Q: The target is a bacterial DUF805 domain-containing protein: MTFTESIQTCFKKYAEFNGRATRSEFWWWALFVFLLSMVGQMISHNLASLLSIITLLPSIAVTARRLHDIGRSGWWQLVGLIPFIGWAVMIYWCVQDSTGPNEYDR

The starting binder is an antibody Fv: VH: QVQLVQSGAEVKKPGASVKVSCKAFGYTPTFYFLHWVRQAPGQGLEWVGWINSESGRANYAQKFQGRVTMTRDTSISTAYMELSRLRSDDTAVYYCARYNYEEPGFDIWGQGTMVTVSS VL: DIQMTQSPSSVSASVGDRVTIACRASESIYDNVNWYQQRPGKAPQLLIYAASTLHSGVPSRFSGSGSGTDFTLTINSLQPEDFATYYCQQLYRSPVTFGGGTKLEIK

The predicted pose of the binder on its target:
């Protein structure tokens, strides 16, 4: 999946928590959000905050779908609220390959 | 139009190997898992395994562990199933089928490849 | 492994009849059951997924129901093209398993 395809998919699936997201869909979106945050901070604090609010829901949605792709509940993304250790765990999970059929397919 | 086209029928002797191909048309095969299912003449369906077309990782039914190898060539949108040390009870029609996780099921099937193992 | 027990193994019926085919899982699989139709000499075709949802293009005379361990496929008002073999399938746990099949024959 290309960068452009990932961004289009994540916006199309803005609040879609069902189904899966591949590693490429997730990590391209993560890069996009990071770049938006950098550009927003360069322009104004208010713009950076607005961009963060706009991208929050798709970020939660794609992370839930990414965890579904490895056979885990999307609720496990709450681990990412723990600094350092939680971030390492989320990176570890989000780099894993897709599983075969699992209970989160829908 | 979306379809899976398999290689032609094969006749093999016991102990030989067979390699069945499955070519995808009309969709991007790296977005889907491909499953292999066989059907002995007059019998039901038996699952052989799956391959992740993107990563090349495969998972096999325990009955076939050590005898089956699933591979793919993404440049020609083609998957392969190789079954070695053939026995007469391996005589079957072998199907490839696309797993669609959004409508969880095998929504597209190949036409089937008859593999006959005879002494 | 999850065993799928399908009954009856065959059924004879006339055009216009209502036919019910049963499938039982050896353990709870919630709604993770698919139904396939296989005409003689052809590959199977998906009819129903998630126990009750019709696959695109499947006529409304087909319906599925059940949850847990007991599932049914119902064909209301049989048509000539419906004479085939029907399989249930579980996708809840590896390995993927199928029912033994139900052959639907013209009376």
């Amino acid at each position: 999946m290309t960068f452009t395809e990932s961004i289009q998919t994540c916006f199309k699936k803005y609040a879609e928590f069902n189904g899966r997201a591949t590693r490429s869909e997730f990590w391209w979106w993560a890069l996009f959000v990071f770049l938006l945050s950098m550009v927003g901070q360069m322009i104004s604090h208010n713009l950076a905050s607005l961009l963060s609010i706009i991208t929050l829901l798709p970020s939660i949605a794609v992370t839930a779908r990414r965890l579904h792709d490895i056979g885990r509940s999307g609720w496990w993304q709450l681990v990412g609220l723990i600094p350092f250790i939680g971030w390492a765990v989320m990176i570890y999970w989000c780099v894993q390959d897709s599983t075969g059929p699992n209970e989160y397919d829908r | 139009q979306v379809q899976l086209v398999q290689s032609g029928a094969e006749v093999k002797k016991p102990g030989a190997s067979v390699k069945v191909s499955c070519k995808a048309f009309g969709y991007t095969p790296t977005f889907y898992f491909l499953h292999w299912v066989r059907q002995a003449p007059g019998q039901g369906l038996e699952w052989v395994g799956w391959i992740n077309s993107e990563s090349g990782r495969a998972n096999y039914a325990q009955k076939f562990q050590g005898r089956v190898t699933m591979t793919r060539d993404t440049s020609i949108s083609t998957a392969y199933m190789e079954l070695s040390r053939l026995r007469s009870d391996d005589t079957a029609v072998y199907y490839c089928a696309r797993y669609n996780y959004e409508e969880p099921g095998f929504d597209i099937w190949g036409q089937g490849t008859m593999v006959t193992v005879s002494s | 492994d999850i065993q799928m027990t399908q009954s009856p193994s065959s059924v004879s019926a006339s055009v216009g009849d209502r036919v019910t085919i049963a499938c039982r899982a050896s353990e709870s699989i919630y709604d993770n059951v698919n139904w396939y139709q296989q005409r003689p000499g052809k590959a199977p075709q998906l009819l129903i997924y998630a126990a009750s949802t019709l696959h695109s293009g499947v006529p409304s005379r087909f319906s599925g129901s059940g949850s847990g361990t007991d599932f049914t496929l119902t064909i209301n008002s049989l048509q000539p093209e419906d004479f085939a073999t029907y399989y249930c399938q579980q996708l809840y746990r590896s390995p993927v398993t199928f029912g033994g099949g139900t052959k639907l024959e013209i009376k």

Where do they meet?

A: The site is mostly loops. It covers target M1, G19, R20 and T22, the helical R23, and a C-terminal stretch comprising D97 through E103, D105 and R106. Antibody residues are numbered sequentially along the heavy and light chains. All structures and outcomes here are computed predictions, not laboratory measurements.

Q: Call the best design so far the template. What does heavy Y101H + light D31Q do to it?

A: Predicted affinity decreases. In the template, heavy Y101 in CDR-H3 rests against target R20 and D105 and shares a backbone hydrogen bond with target R106, which also forms a salt bridge with light D31. The variant cannot be placed reliably, and either the smaller ring or the lost charge could be responsible.

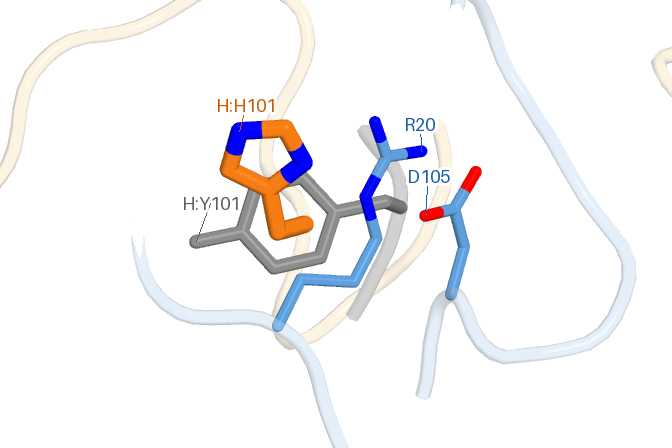
Heavy Y101H is shown with the old side chain in gray, the new one in orange, and target R20 and D105 in blue. Throughout, dashed lines are the polar contacts of just the one model drawn; the text counts only contacts that most of the models share.

Q: What about heavy Y101G on its own?

A: This lowers predicted affinity and leaves the binding position uncertain. Glycine can still make backbone hydrogen bonds, so the likely costs are the missing ring against target R20 and D105 and a more flexible loop.

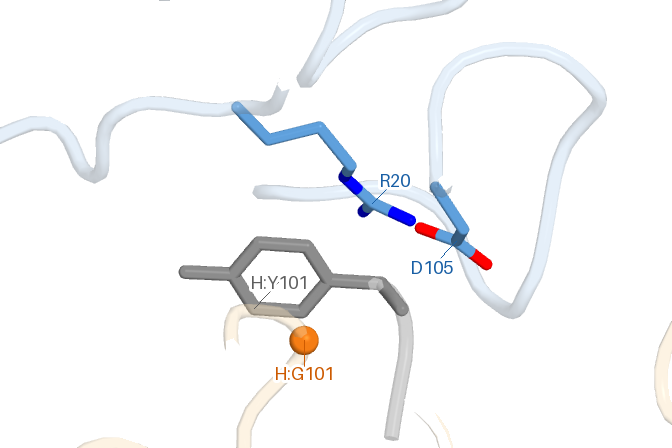
Heavy Y101G appears beside target R20 and D105.

Q: How does heavy F33N + light L91E fare?

A: Predicted affinity falls. Heavy F33 lies along target S98, T99 and G100, while light L91 meets target P101. No dependable arrangement emerges for the variant. Both replacements put polar groups where nonpolar surfaces cover the loop, which may be costly at either position.

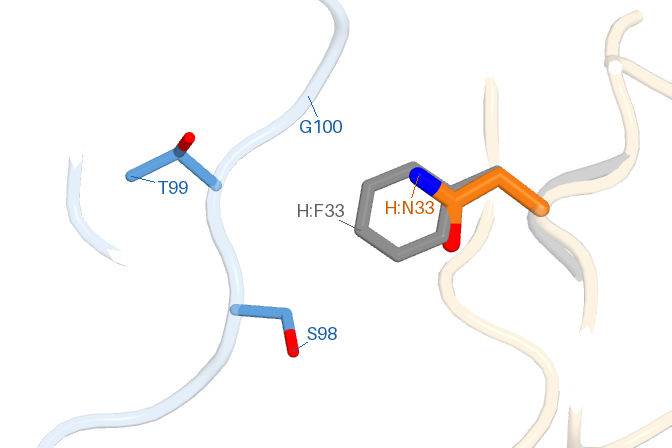
Heavy F33N is overlaid on the template's pose near target S98, T99 and G100.

Q: And heavy R57G + light D31E?

A: Predicted affinity is about the same, so the template stays. Heavy position 57 only grazes target D97 as either residue. Light E31 keeps the negative charge but loses the salt bridge to target R106, while heavy F31 gains contact with target T22 and S98. The loss and gain may offset each other.

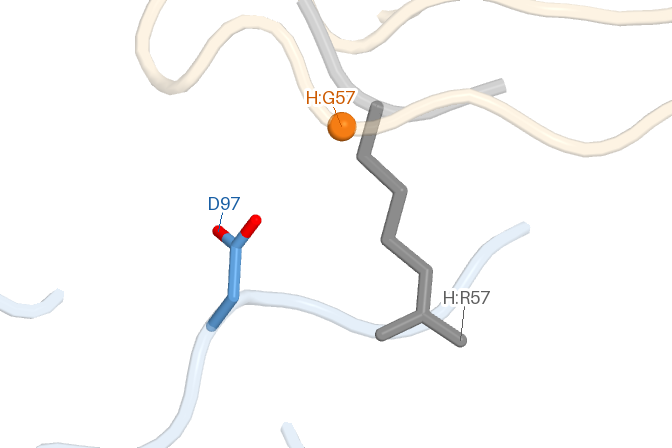
Heavy R57G is drawn with target D97.

Q: What happens with heavy Y101F + light D31I?

A: The step decreases predicted affinity. Phenylalanine retains the ring that lies against target R20 and D105 but lacks the hydroxyl, and isoleucine cannot form a salt bridge with target R106. The new contacts are uncertain, and the pairing leaves open whether the hydroxyl itself matters.

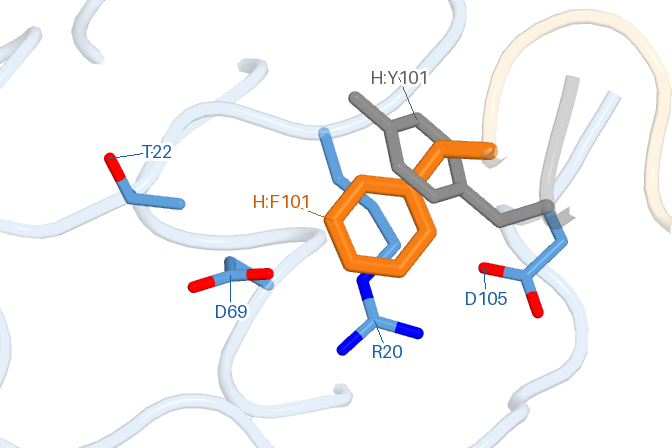
Heavy Y101F is shown among target R20, T22, D69 and D105.

Q: What comes of heavy W50Q + light A50Y?

A: Predicted affinity holds roughly level, and neither replacement is kept. Heavy W50 covers target G100, whereas glutamine only brushes G100 and P101. Light A50 hardly reaches target R106, but tyrosine lies against D105 and R106 and hydrogen-bonds to the D105 backbone. Better light-chain contact plausibly compensates for poorer heavy-chain contact.

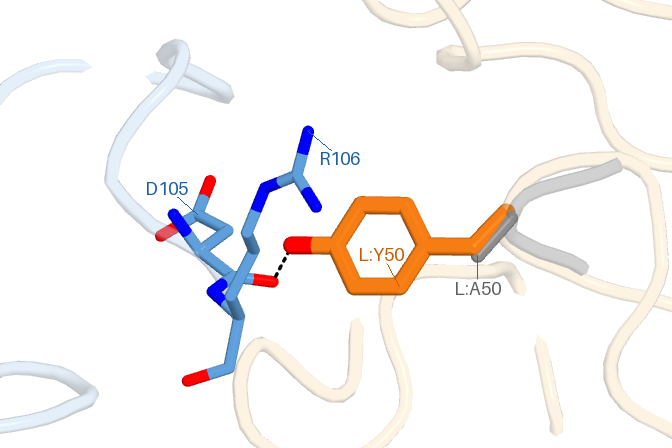
Light A50Y appears with target D105 and R106.

Q: How about heavy F33H + heavy S55R?

A: Predicted affinity drops, with no clear docking for the variant. Histidine puts a more polar ring where heavy F33 meets target S98 through G100. Arginine could in principle pair with target D97, but it may be too long for the spot where heavy S55 hydrogen-bonds to that residue.

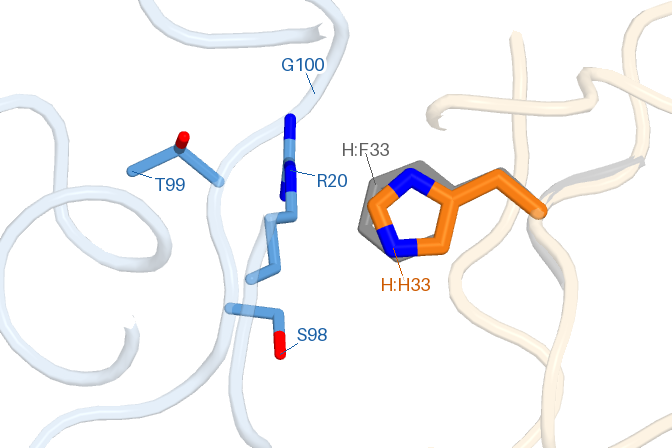
Heavy F33H is superimposed on the template's pose beside target R20, S98, T99 and G100.

Q: What does heavy P104W do?

A: It decreases predicted affinity. This CDR-H3 proline sits against target D105, and proline also restricts the shape of a backbone. Tryptophan may crowd the site or alter the loop, though the modelled complex is too uncertain to say which.

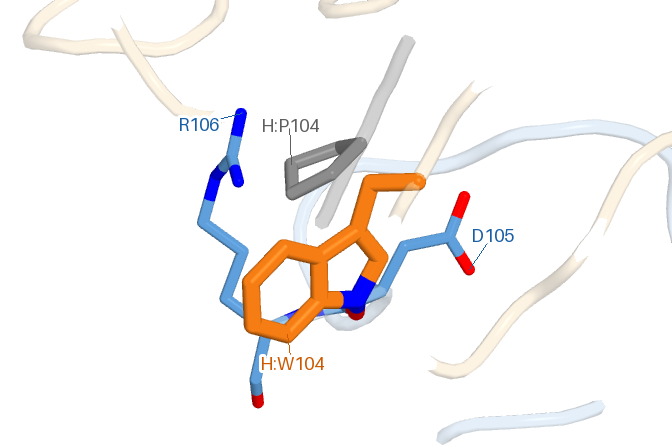
Heavy P104W is drawn beside target D105 and R106.

Q: And heavy E54D + heavy Y99F?

A: Predicted affinity goes down, and the new contacts are unresolved. Heavy E54 only skims target T22 and S24. Heavy Y99 presses against target P101 and D105 and hydrogen-bonds to D105, so losing its hydroxyl is the more obvious suspect, although this step does not isolate it.

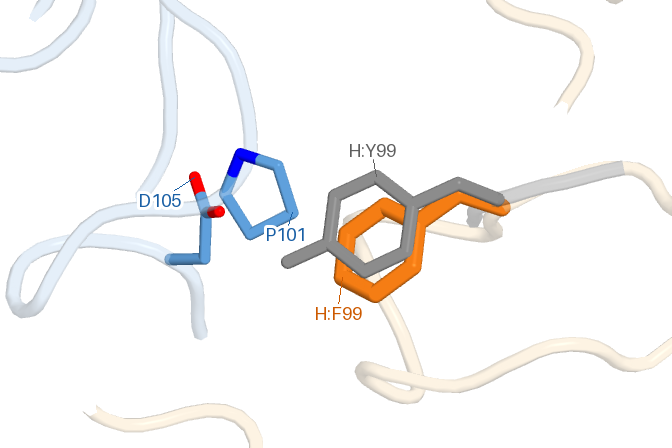
Heavy Y99F is laid over the template's pose with target P101 and D105.

Q: What is the effect of heavy N52D?

A: A decrease in predicted affinity. Heavy N52 in CDR-H2 hydrogen-bonds to target D97. Aspartate has nearly the same shape but replaces the amide donor with a negative charge. The variant has no trustworthy placement, but a lost bond and repulsion from D97 would explain the result.

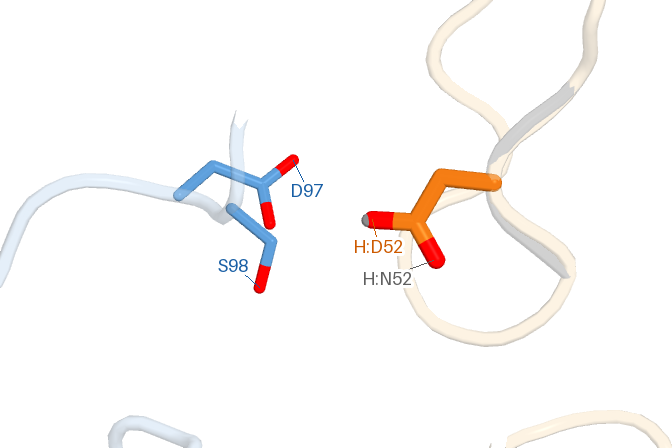
Heavy N52D is overlaid on the template's pose near target D97 and S98.

Q: What if the step is heavy N52D + light N32D?

A: Predicted affinity again decreases. Light N32 has marginal contact with target R106, so an acid there might attract the arginine. Any such benefit fails to rescue the design carrying heavy D52, and its binding geometry remains unclear.

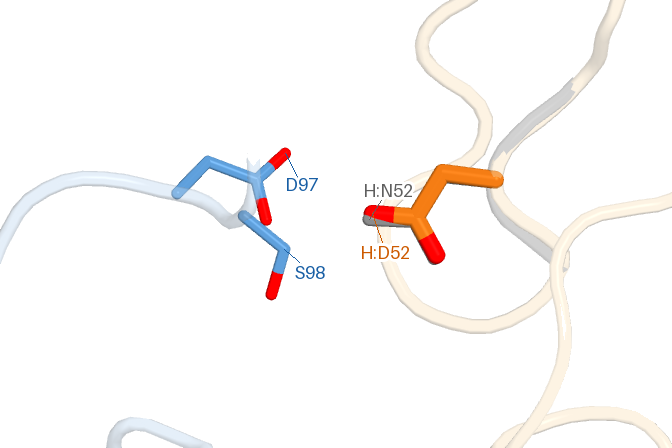
Heavy N52D from this pair is set on the template's pose beside target D97 and S98.

Q: How does heavy R57G + light Y30R fare?

A: Predicted affinity increases, and this becomes the template. Light Y30 has no persistent target contact, whereas arginine forms a salt bridge with target E103, despite lying near the positive target R106. Heavy G57 still only grazes target D97, and heavy F31 gains contact with target T22 and S98. That gain also appears in the earlier step containing heavy R57G, suggesting that glycine allows it, but neither replacement is tested alone.

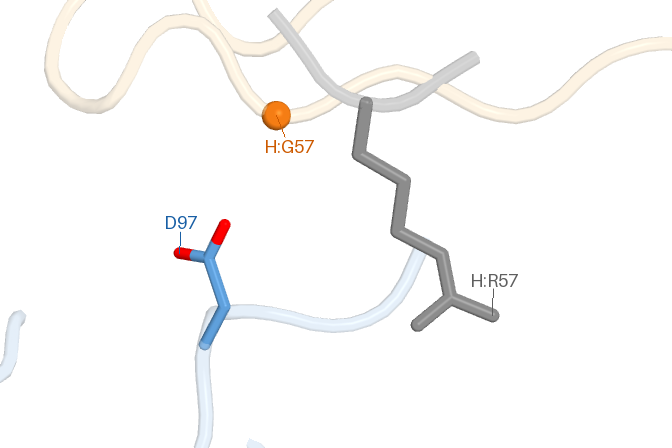
Heavy R57G is shown near target D97.

Q: What about heavy F33W + heavy H35G?

A: Against the new template, predicted affinity falls. Heavy F33 and H35 together cover target S98 through P101. Tryptophan adds bulk while glycine removes the side chain meeting P101, so either could spoil the fit. The variant cannot be positioned with confidence.

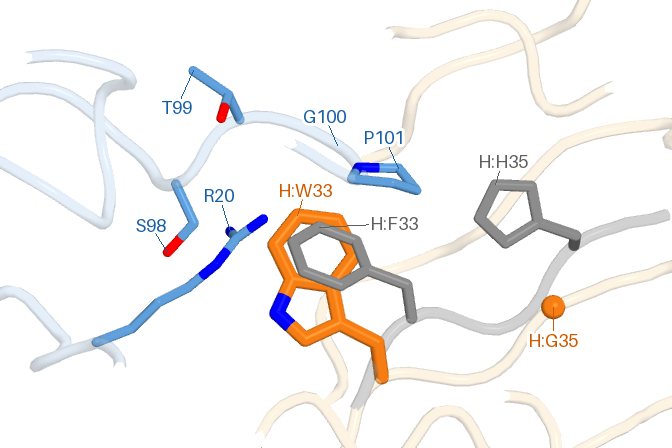
Heavy F33W + heavy H35G appears with target R20 and S98 through P101.

Q: And heavy S55W?

A: Predicted affinity decreases, without a well-defined complex. Serine's hydrogen bond to target D97 depends on a hydroxyl close to the backbone, which tryptophan lacks. Together with the earlier pair containing arginine here, this suggests a position suited to a small polar residue.

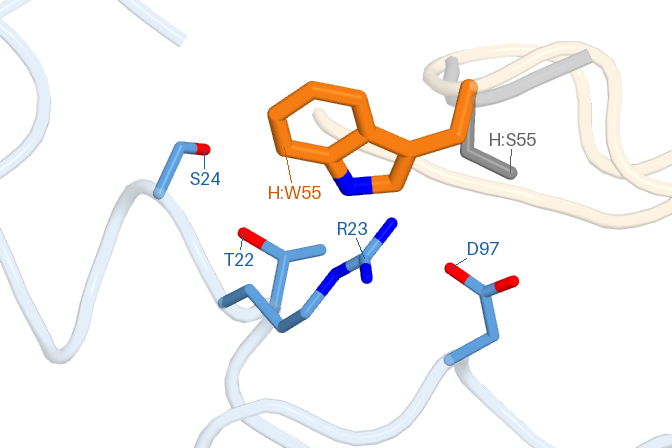
Heavy S55W is drawn among target T22, R23, S24 and D97.

Q: What follows from heavy N52D + heavy E102K?

A: Lower predicted affinity, and no reliable geometry. Heavy E102 forms a salt bridge with target K13 in the starting design, but in this template it only brushes K13 and R106. Lysine could be repelled by both, though exchanging the hydrogen-bond partner of target D97 for an acid may be explanation enough.

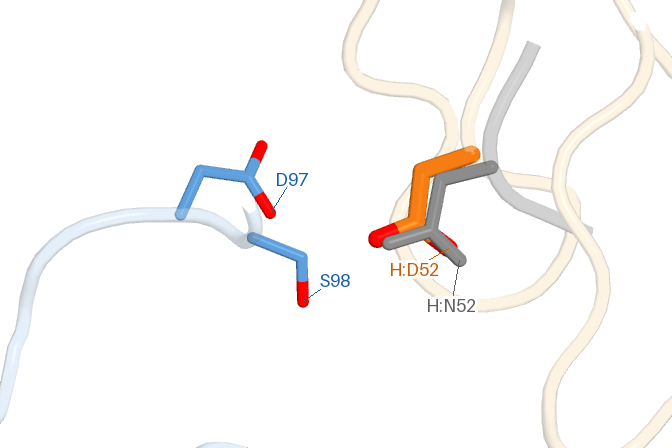
Heavy N52D is shown with target D97 and S98.

Q: What does heavy F31E + light L91V do?

A: It raises predicted affinity, and both replacements join the template. The local contacts do not explain this: heavy E31 gives up the contact with target T22 and S98, and light V91 only skims target P101 and N102, where leucine rested against P101.

The gains lie elsewhere in CDR-L3. Light Y92 settles against target E103 with a backbone-to-backbone hydrogen bond, and light S94 hydrogen-bonds to the backbone of target P101. The smaller valine may let the loop approach more closely, but the credit belongs to the pair.

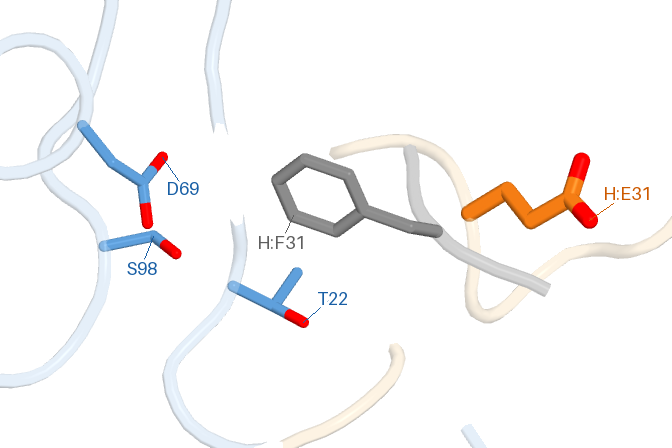
Heavy F31E appears near target T22, D69 and S98.

Q: How about heavy W50H + heavy E54W?

A: Predicted affinity declines. Histidine scarcely reaches target G100, which heavy W50 covers. Heavy position 54 trades faint contacts with target M1, T22 and S24 for a faint one with R23. Light S94 gains a backbone-to-backbone bond with target P101, but heavy Y101 loses its own with target R106. The losses appear to outweigh the gain.

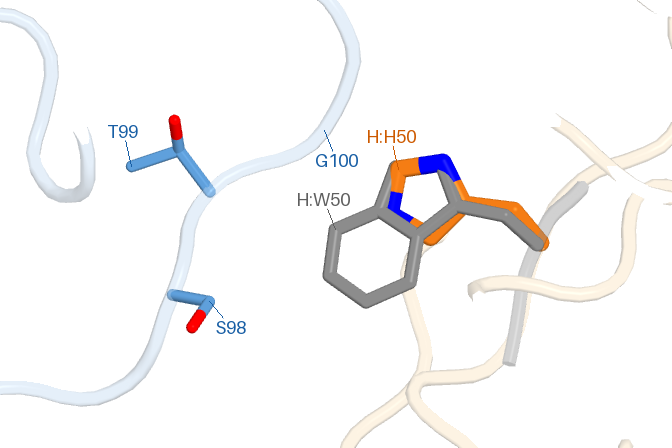
Heavy W50H is drawn beside target S98, T99 and G100.

Q: And light N32H?

A: Predicted affinity increases, making this the template. Asparagine only brushes target N102, E103 and D105. Histidine lies against E103 and hydrogen-bonds to the backbones of E103 and D105, so its polar ring seems to span a gap that the amide does not. Light R30 loses its salt bridge to target E103, which suggests that the new contacts are worth more here than that charge pair.

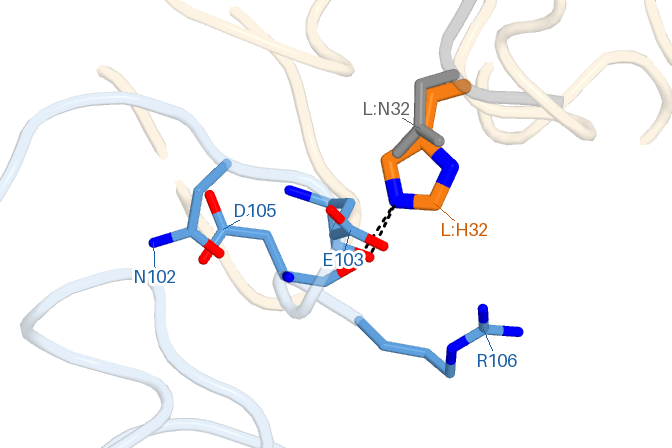
Light N32H is shown with target N102, E103, D105 and R106.

Q: Which design comes out best overall?

A: The one carrying heavy F31E + heavy R57G + light Y30R + light N32H + light L91V: VH: QVQLVQSGAEVKKPGASVKVSCKAFGYTPTEYFLHWVRQAPGQGLEWVGWINSESGGANYAQKFQGRVTMTRDTSISTAYMELSRLRSDDTAVYYCARYNYEEPGFDIWGQGTMVTVSS VL: DIQMTQSPSSVSASVGDRVTIACRASESIRDHVNWYQQRPGKAPQLLIYAASTLHSGVPSRFSGSGSGTDFTLTINSLQPEDFATYYCQQVYRSPVTFGGGTKLEIK

Its predicted affinity is far higher than that of the starting design, although confidence in the modelled interface is moderate.

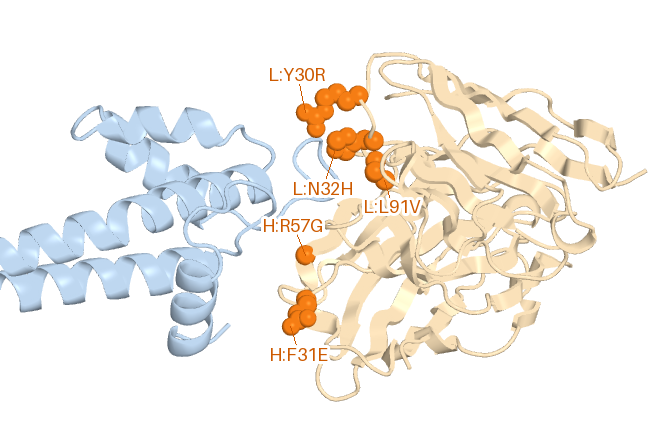
The whole final complex is shown with the target in pale blue, the binder in pale orange, and side chains that differ from the start as orange spheres.

Q: What does this target want from a binder?

A: The predictions favor ring-shaped side chains along its C-terminal stretch. Heavy F33, H35 and W50 cover target S98 through P101. Heavy Y99, Y101 and P104 surround target D105, with Y99 hydrogen-bonding to it and Y101 also reaching target G19, R20 and the R106 backbone. Target D97 is best served by compact hydrogen-bond donors, heavy N52 and S55.

On the light chain, they favor hydrogen bonds to the target's backbone: light R30, H32 and Y92 to target E103, light H32 to target D105, and light S94 to target P101, against which the small nonpolar light V96 also rests.

They disfavor an acid at heavy 52, tryptophan at heavy 55 or 104, and glycine at heavy 101. Replacing heavy F33, H35, W50 or Y99 brings no predicted benefit either, though that evidence comes only from paired replacements.